The target is an antibiotic biosynthesis monooxygenase from Actinomycetes.

Target sequence: MDHFPATGGPNRRYRWRTIRQWASSGTGSRLYHRRRALTRLPQAVVGRAADERRGAGFVVVFINKLTVIGAEEDLERIYASVAEFMLTQPGLIRYQLVRSTKDPKTYFNVAEWENEESFKRSLAEPEFRKRLSELDGVIKGEPHLSEVVQQGAPAGA

Starting sequence of the minibinder: DQVVLDYLFSAGHDPEGKRRFAEAWLAEDPDSELAPRLLALLDAGDRAGADATVAQMIQDWANS

In silico complex, binder last:
């Protein structure tokens, strides 16, 4: 039984004037580091966000599809600057910039945040907007803030 | 609120992008005072006033 055929050539072009867009870039941060001792607390927060808790705060996953409309090397350079700021923000769990293997003009920013409040507070910082604005004319973004509805990992990883 | 994300991450910061932001904001909150002010500032070509008004709208959104 075949349900979700993967189809979808976005053959749409944004034909308007240059739409300035933002992107987040950078290596996803793995904050699960070198705990010297064995894990002291259950549920240590690691770079892969696996949050099964309820009630206190809901992990959100920000996903932005970035279509390059300017120079690709400019995207990655400027995005590193955005990521440097983002990585200083409380609540960021992990940050990745990835590129489609079939379309080198398509990137995705995937950022996991501890809760929506920390995500929103970070976006209100003028420094964030300042760095984001350097991507104007370089990319066009399609942002989505998402909740985790399903997750898992292989047993024993 | 998707309206803020669209402005920050998909629409430019130019006057046209700010207009789309204000119009989308009003569609979700018809009682907004700041969105009509932003539109008026954009109509007047007051870019500094428009920038400041957008910043205030985003700050209010983040604090809500």
């Amino acid at each position: 039984m075949d349900h979700f055929p993967a189809t979808g050539g976005p053959n749409r072009r944004y034909r308007w004037r240059t739409i300035r867009q933002w992107a987040s870039s950078g290596t996803g941060s793995r904050l699960y580091h070198r705990r010297r001792a064995l894990t002291r607390l259950p549920q240590a927060v690691v770079g892969r966000a696996a949050d099964e808790r309820r009630g206190a705060g809901f992990v959100v996953v920000f996903i932005n599809k970035l279509t390059v409309i300017g120079a690709e090397e400019d995207l990655e350079r400027i995005y590193a600057s955005v990521a440097e700021f983002m990585l200083t923000q409380p609540g960021l769990i992990r940050y990745q910039l990835v590129r489609s293997t079939k379309d080198p003009k398509t990137y995705f920013n995937v950022a996991e945040w501890e809760n929506e409040e920390s995500f929103k507070r970070s976006l209100a910082e003028p420094e964030f907007r300042k760095r984001l604005s350097e991507l104007d004319g370089v990319i066009k973004g399609e942002p989505h803030l998402s909740e985790v509805v399903q997750q898992g990992a292989p047993a024993g990883a | 609120d998707q309206v803020v994300l669209d402005y920050l991450f998909s629409a430019g910061h130019d006057p046209e992008g700010k207009r789309r932001f204000a119009e989308a904001w009003l569609a979700e909150d018809p009682d907004s005072e700041l969105a009509p002010r932003l539109l008026a500032l954009l109509d007047a070509g007051d870019r500094a006033g428009a920038d400041a008004t957008v910043a205030q709208m985003i700050q209010d959104w983040a604090n809500s």

Every structure and every effect described here is a computational prediction, and none has been measured.

## Step 1: Tyrosine 7 to valine

If the mutation of tyrosine 7 to valine is applied to the binder, binding is predicted to go down. Neither side chain makes a lasting contact with the target from this position in helix 1, so the contacts do not explain the loss. Valine is smaller and less suited to helices, and may support the binder's own fold less well. Tyr7 is retained.

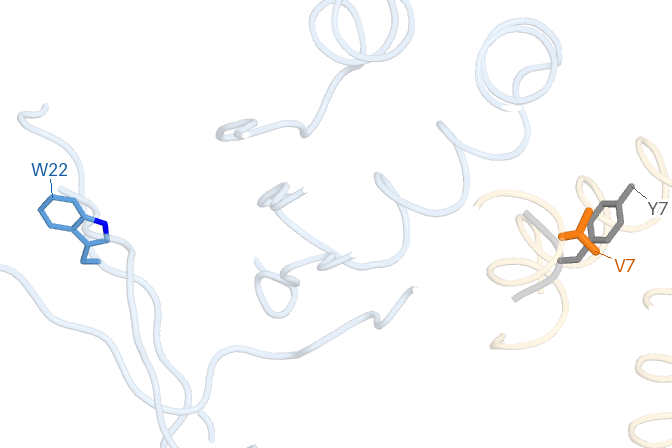
Tyrosine 7 to valine near the target's Trp22, with the old side chain in gray, the new one in orange and target residues in blue. Throughout, dashed lines are the polar contacts of just the one model drawn; the text counts only contacts that most of the models share.

## Step 2: Alanine 40 to glutamate

With the mutation of alanine 40 to glutamate in place, predicted binding rises. This position in helix 3 has no persistent contact with the target before or after. The binder settles differently, bringing its Asp1 close to the target's Glu116, but a pairing of like charges hardly accounts for a gain. The benefit is presumably indirect, and the Glu40 design becomes the current lead.

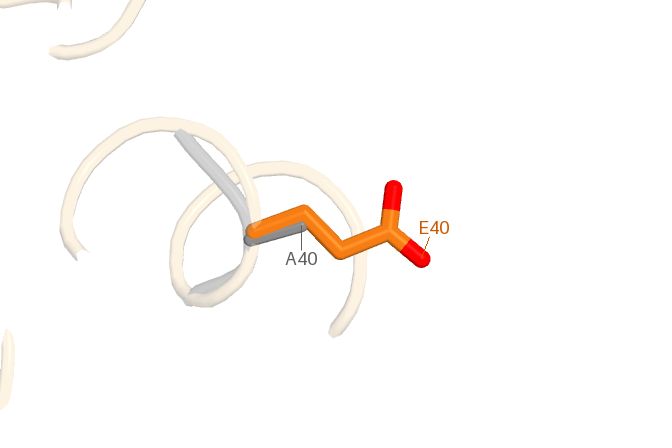
Alanine 40 to glutamate, with the old binder laid onto the new pose and no target residue near enough to be drawn.

## Step 3: Phenylalanine 9 to tyrosine

When the mutation of phenylalanine 9 to tyrosine is introduced into the current lead, modelled binding declines. Phe9, in helix 1, rests against the target's Phe62, Leu123, Leu132 and Pro143 and makes a backbone hydrogen bond to its Asn64. Tyrosine keeps the nonpolar contacts but meets Asn64 without that bond, and the binder's Ser10 loses its backbone hydrogen bond to the target's Gly141. The added hydroxyl probably fits poorly in so hydrophobic a pocket. Phe9 stays.

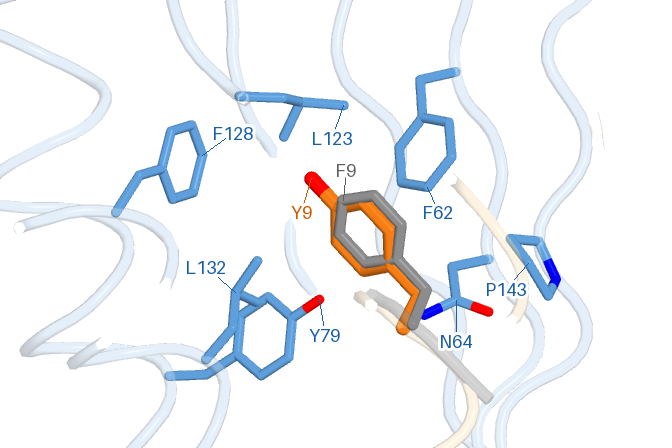
Phenylalanine 9 to tyrosine among the target's Phe62, Asn64, Tyr79, Leu123, Phe128, Leu132 and Pro143.

## Step 4: Serine 10 to alanine

Computed binding, given the mutation of serine 10 to alanine, stays about level. The hydrogen bond from this loop position to the target's Gly141 joins backbone atoms, so it survives the change. Alanine also leans against the target's Gly141 and Pro143, and as the binder adjusts, its Leu5 reaches the target's Phe62 and its Leu8 the target's Leu132. These additions bring no clear benefit, and Ser10 is kept.

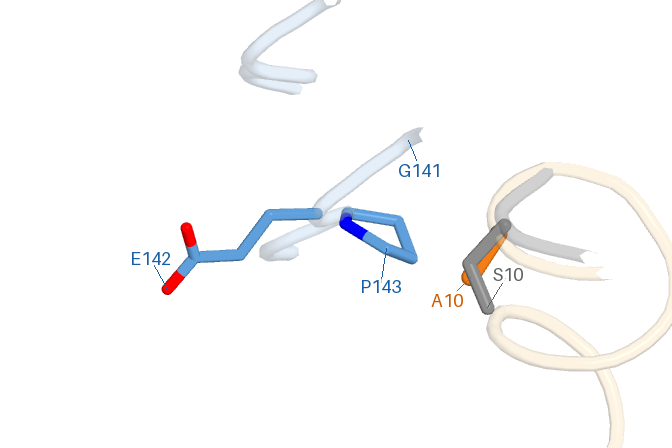
Serine 10 to alanine beside the target's Gly141, Glu142 and Pro143.

## Step 5: Phenylalanine 9 to leucine

The predicted verdict on phenylalanine 9 to leucine is reduced binding. Although the binder moves, leucine touches the same target residues, Phe62, Leu123, Leu132 and Pro143, and preserves the backbone bond to Asn64. The difference may lie in how fully the side chain fills the pocket. Together with step 3, this suggests a preference for a large, flat ring with no polar tip, and Phe9 remains.

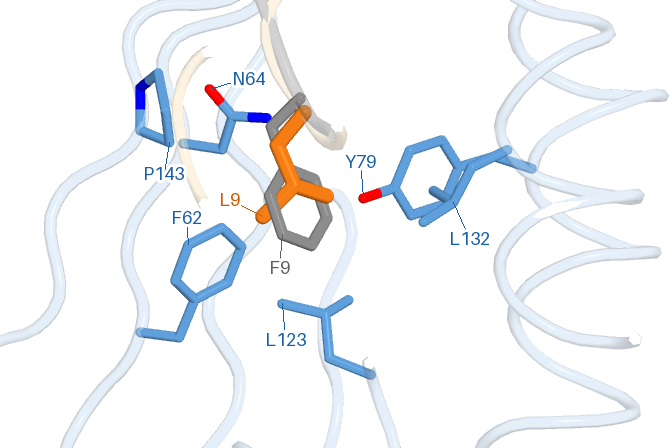
Phenylalanine 9 to leucine among the target's Phe62, Asn64, Tyr79, Leu123, Leu132 and Pro143.

## Step 6: Aspartate 60 to alanine

If the binder's aspartate 60 is changed to alanine, binding is expected to stay roughly flat. The binder's placement changes, but neither residue engages the target consistently from this site in helix 4. The negative charge appears dispensable, though removing it offers no advantage, and Asp60 is retained.

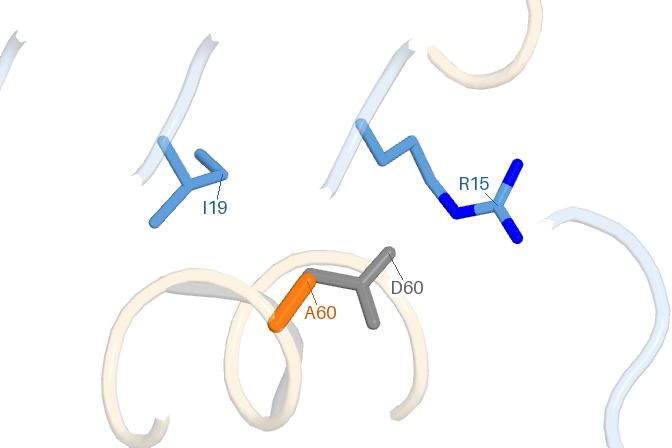
Aspartate 60 to alanine near the target's Arg15 and Ile19, with the old binder laid onto the new pose.

## Step 7: Aspartate 6 to methionine

With aspartate 6 mutated to methionine, predicted binding stays about level. Asp6, in helix 1, only grazes the target's Pro143, whereas methionine lies against it, and the binder's Leu5 gains contact with the target's Phe62. A nonpolar chain is a reasonable partner for a proline ring, but this contact seems to add little. The mutation is not adopted.

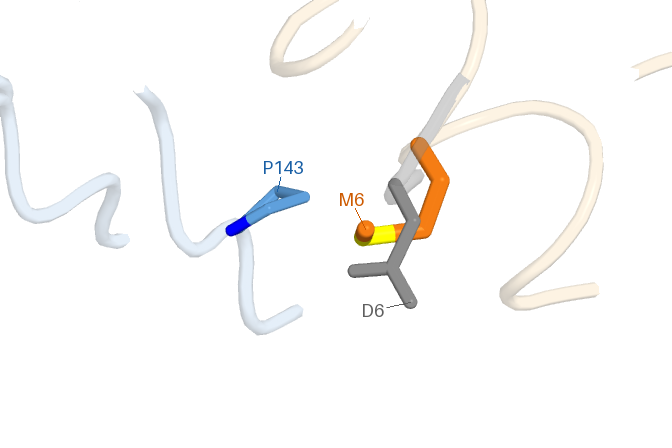
Aspartate 6 to methionine beside the target's Pro143.

## Step 8: Asparagine 63 to valine

When the mutation of asparagine 63 to valine enters the current lead, modelled binding holds steady. Neither residue forms a stable contact with the target from this position late in helix 4. The binder's Asp1 is no longer close to the target's Glu116, yet separating these like charges yields no evident gain. Asn63 stays.

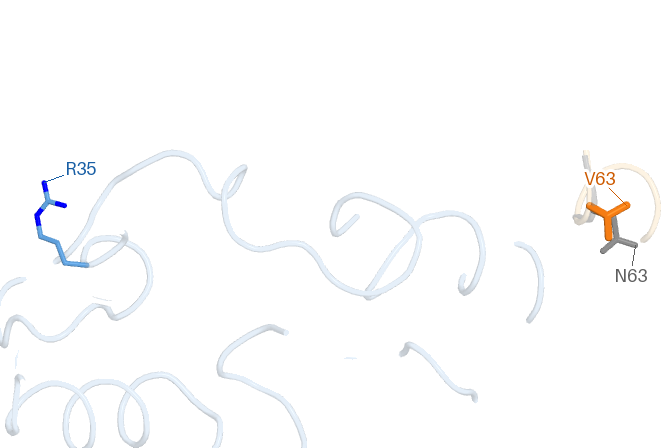
Asparagine 63 to valine near the target's Arg35.

## Step 9: Leucine 8 to alanine

Computed binding, given the mutation of leucine 8 to alanine, rises. Leu8, in helix 1, contacts the target's Leu123 and Arg129, while alanine keeps only Leu123. The binder reseats itself, so that its Phe9 also reaches the target's Phe119 and Phe128, and its His13 the target's Leu132. The approach of the binder's Asp1 to the target's Glu116 disappears too, although that did not help in step 8. A plausible reading is that the smaller side chain lets the neighbouring ring settle more fully into its pocket. Ala8 joins Glu40 in the current lead.

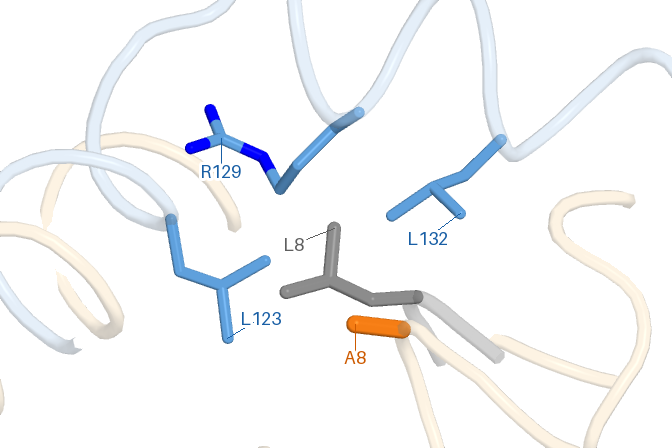
Leucine 8 to alanine beside the target's Leu123, Arg129 and Leu132.

## Step 10: Serine 64 to methionine

The predicted verdict on serine 64 to methionine is essentially unchanged binding. The binder's terminal serine makes a backbone hydrogen bond to the target's Lys120, which methionine merely brushes. The binder's His13 also loses touch with the target's Leu132. Neither interaction appears essential, and Ser64 is kept.

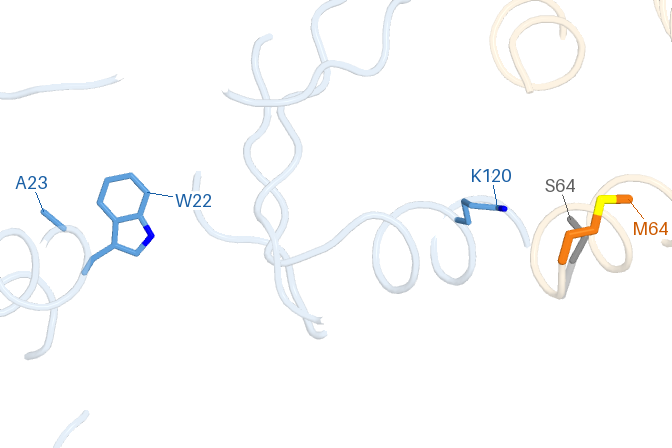
Serine 64 to methionine near the target's Trp22, Ala23 and Lys120.

## Step 11: Aspartate 6 to leucine

If aspartate 6 is mutated to leucine, binding is predicted to stay about flat. Like methionine in step 7, leucine turns a glancing contact with the target's Pro143 into a fuller one, while the binder's His13 parts from the target's Leu132. Hydrophobic bulk again seems tolerated here without being rewarded, so Asp6 remains.

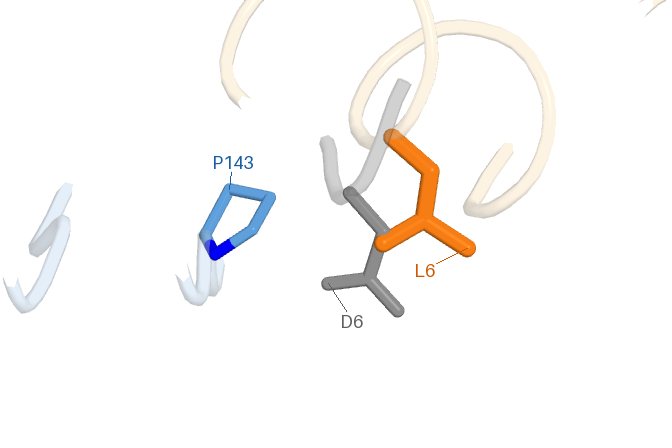
Aspartate 6 to leucine beside the target's Pro143.

## Step 12: Aspartate 1 to methionine

With the mutation of aspartate 1 to methionine in place, modelled binding rises. Asp1, at the binder's N-terminus, skims the target's Trp16 and Gln21, whereas methionine has no lasting partner. The binder moves, and its His13 loses contact with the target's Leu132. Removing a negative charge may help, but the contacts do not explain the improvement. Met1 is carried forward with Ala8 and Glu40.

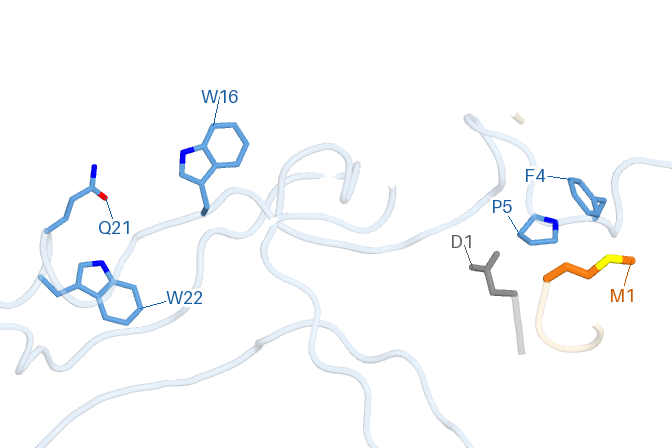
Aspartate 1 to methionine near the target's Phe4, Pro5, Trp16, Gln21 and Trp22.

## Step 13: Asparagine 63 to arginine

When the mutation of asparagine 63 to arginine is introduced into the current lead, predicted binding holds about steady. Despite its reach and positive charge, arginine establishes no more contact with the target than asparagine does. As with valine in step 8, the position seems indifferent to the change, and Asn63 is retained.

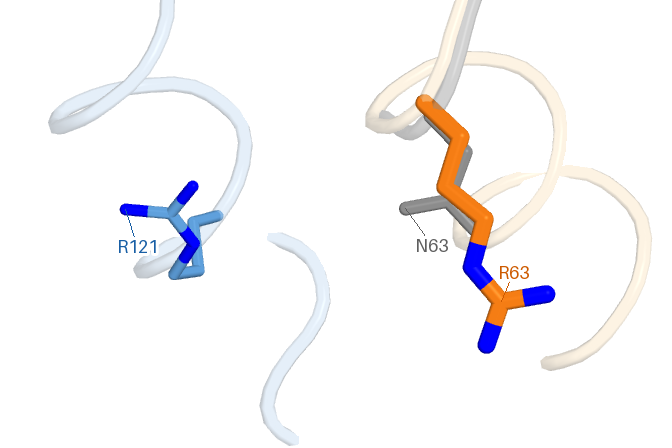
Asparagine 63 to arginine near the target's Arg121.

## Step 14: Aspartate 60 to proline

Computed binding, given the mutation of aspartate 60 to proline, drops sharply. Aspartate has no regular partner on the target, and proline only grazes the target's Arg129. The binder is displaced, and its Ser10 no longer rests against the target's Gly141. Since alanine is tolerated here, the lost charge is an unlikely cause. Proline lacks the amide hydrogen a helix needs and probably distorts helix 4, which presents the binder's Ile58, Trp61 and Ala62 to the target. Asp60 stays.

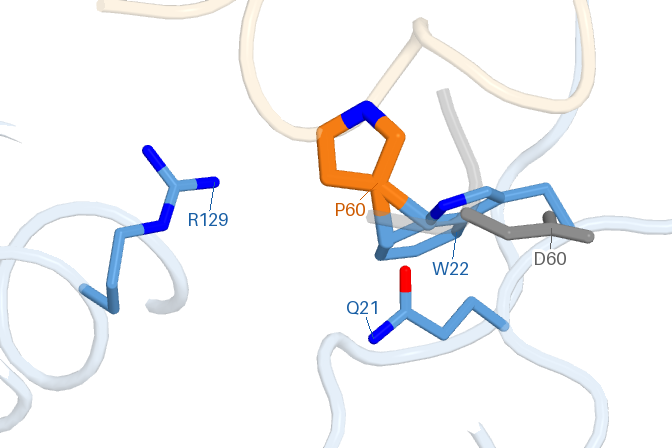
Aspartate 60 to proline near the target's Gln21, Trp22 and Arg129, with the old binder laid onto the new pose.

## Step 15: Alanine 62 to tyrosine

The predicted verdict on alanine 62 to tyrosine is reduced binding. Ala62, in helix 4, sits against the target's Lys120. Tyrosine extends this contact to the target's Glu117, Arg121 and Ala124, hydrogen bonding with Glu117 and Arg121. The binder's Met1 and Ala11 also reach the target's Leu145 and Leu135, respectively. However, the binder's Ile58 leaves the target's Ala124, and its Trp61 and Ser64 lose their backbone bonds to the target's Lys120. The bulky ring may push helix 4 out of its seat at a cost the new contacts cannot repay. Ala62 is kept.

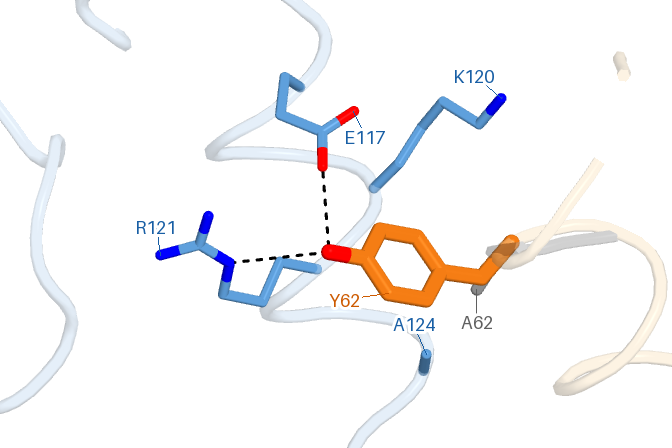
Alanine 62 to tyrosine against the target's Glu117, Lys120, Arg121 and Ala124.

## Step 16: Serine 64 to threonine

If the binder's serine 64 is changed to threonine, binding is expected to stay roughly flat. A hydrogen bond from threonine to the target's Lys120 takes the place of serine's backbone bond. This conservative exchange agrees with step 10 in suggesting a permissive terminus, and Ser64 remains.

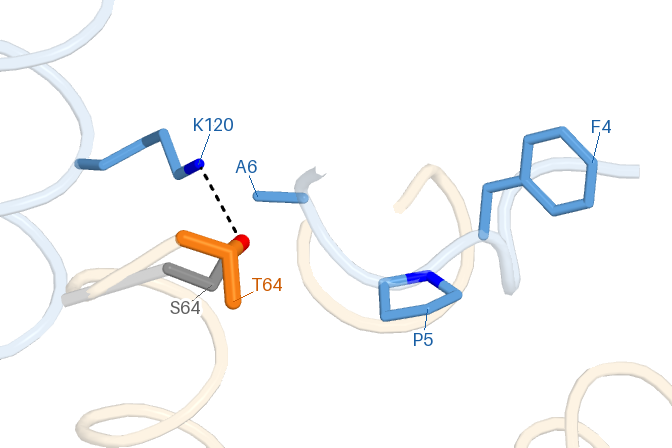
Serine 64 to threonine near the target's Phe4, Pro5, Ala6 and Lys120.

## Step 17: Alanine 8 to serine

With alanine 8 mutated to serine, predicted binding stays about level. Serine preserves the contact with the target's Leu123. Because both small residues fare alike and alanine outperforms leucine, size appears to matter more than hydrophobicity at this position. Ala8 is retained.

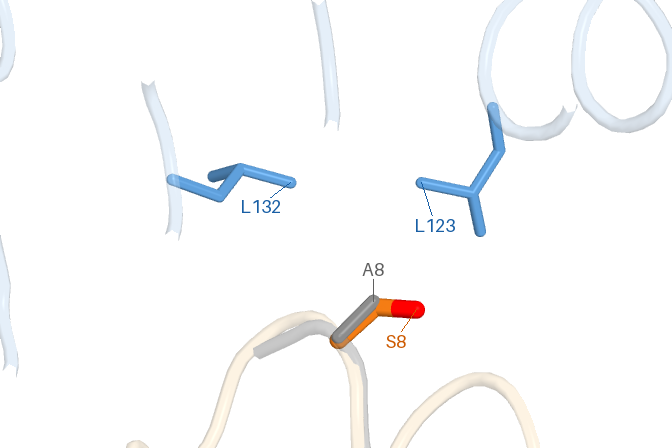
Alanine 8 to serine beside the target's Leu123 and Leu132.

## Step 18: Histidine 13 to asparagine

When the mutation of histidine 13 to asparagine is made in the current lead, modelled binding declines. His13, in the loop after helix 1, lies against the target's Ser133 and Asp136 and forms both side-chain and backbone hydrogen bonds with Asp136. Asparagine keeps only the contact with Ser133. The binder's Ala11 gains the target's Leu135, while its Ser10 stops resting against the target's Gly141. The shorter amide probably cannot reproduce the imidazole's fit with the aspartate, so His13 stays.

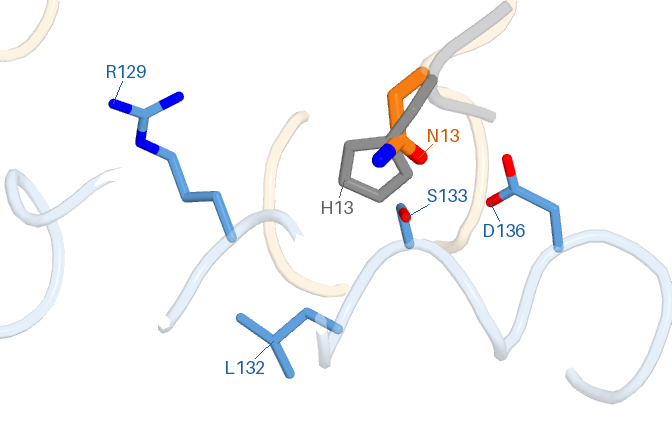
Histidine 13 to asparagine near the target's Arg129, Leu132, Ser133 and Asp136.

## The final design

The best design is the one reached in step 12, which combines aspartate 1 to methionine, leucine 8 to alanine and alanine 40 to glutamate. It is predicted to bind far better than the starting design, and its interface is modelled with confidence.

Final sequence: MQVVLDYAFSAGHDPEGKRRFAEAWLAEDPDSELAPRLLELLDAGDRAGADATVAQMIQDWANS

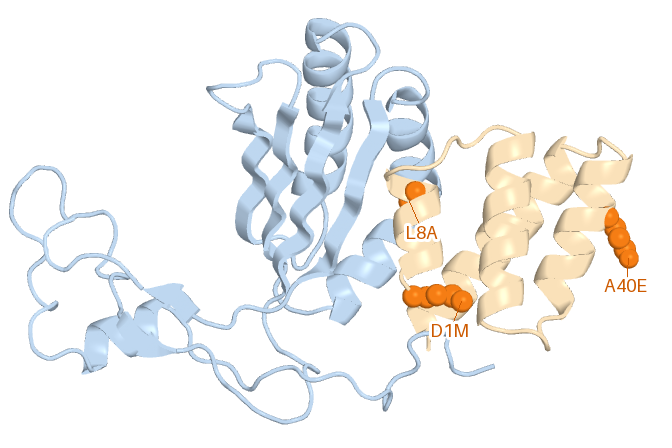
The final complex, with the target in pale blue, the binder in pale orange and the side chains that differ from the start as orange spheres.

## What the target asks of a binder

The predictions favor an interface centred on the binder's Phe9, lodged among the target's Phe62, Phe119, Leu123, Leu132 and Pro143, where neither tyrosine nor leucine does as well. They favor a small neighbour at binder position 8, alanine or serine, and histidine at position 13 to pair with the target's Asp136. The binder's Ser10 rests against the target's Gly141 and Pro143, and alanine appears acceptable there. The binder's Gln2 hydrogen bonds to the backbone of Pro143, and its Leu5 covers the target's Phe119 and Pro143, though neither is tested by mutation.

Helix 4 supplies the rest of the interface. Its Ile58 meets the target's Ala124 and Arg129, and its Trp61 the target's Lys120 and Leu123, both also untested. Beside them, the predictions favor compact alanine over tyrosine at position 62. Binder positions 6, 63 and 64 tolerate the substitutions tried, while Met1, Tyr7 and Glu40 are preferred for reasons the contacts leave open. The changes to avoid, on these predictions, are proline within helix 4, bulk at positions 8 and 62, and the loss of the Phe9 or His13 ring.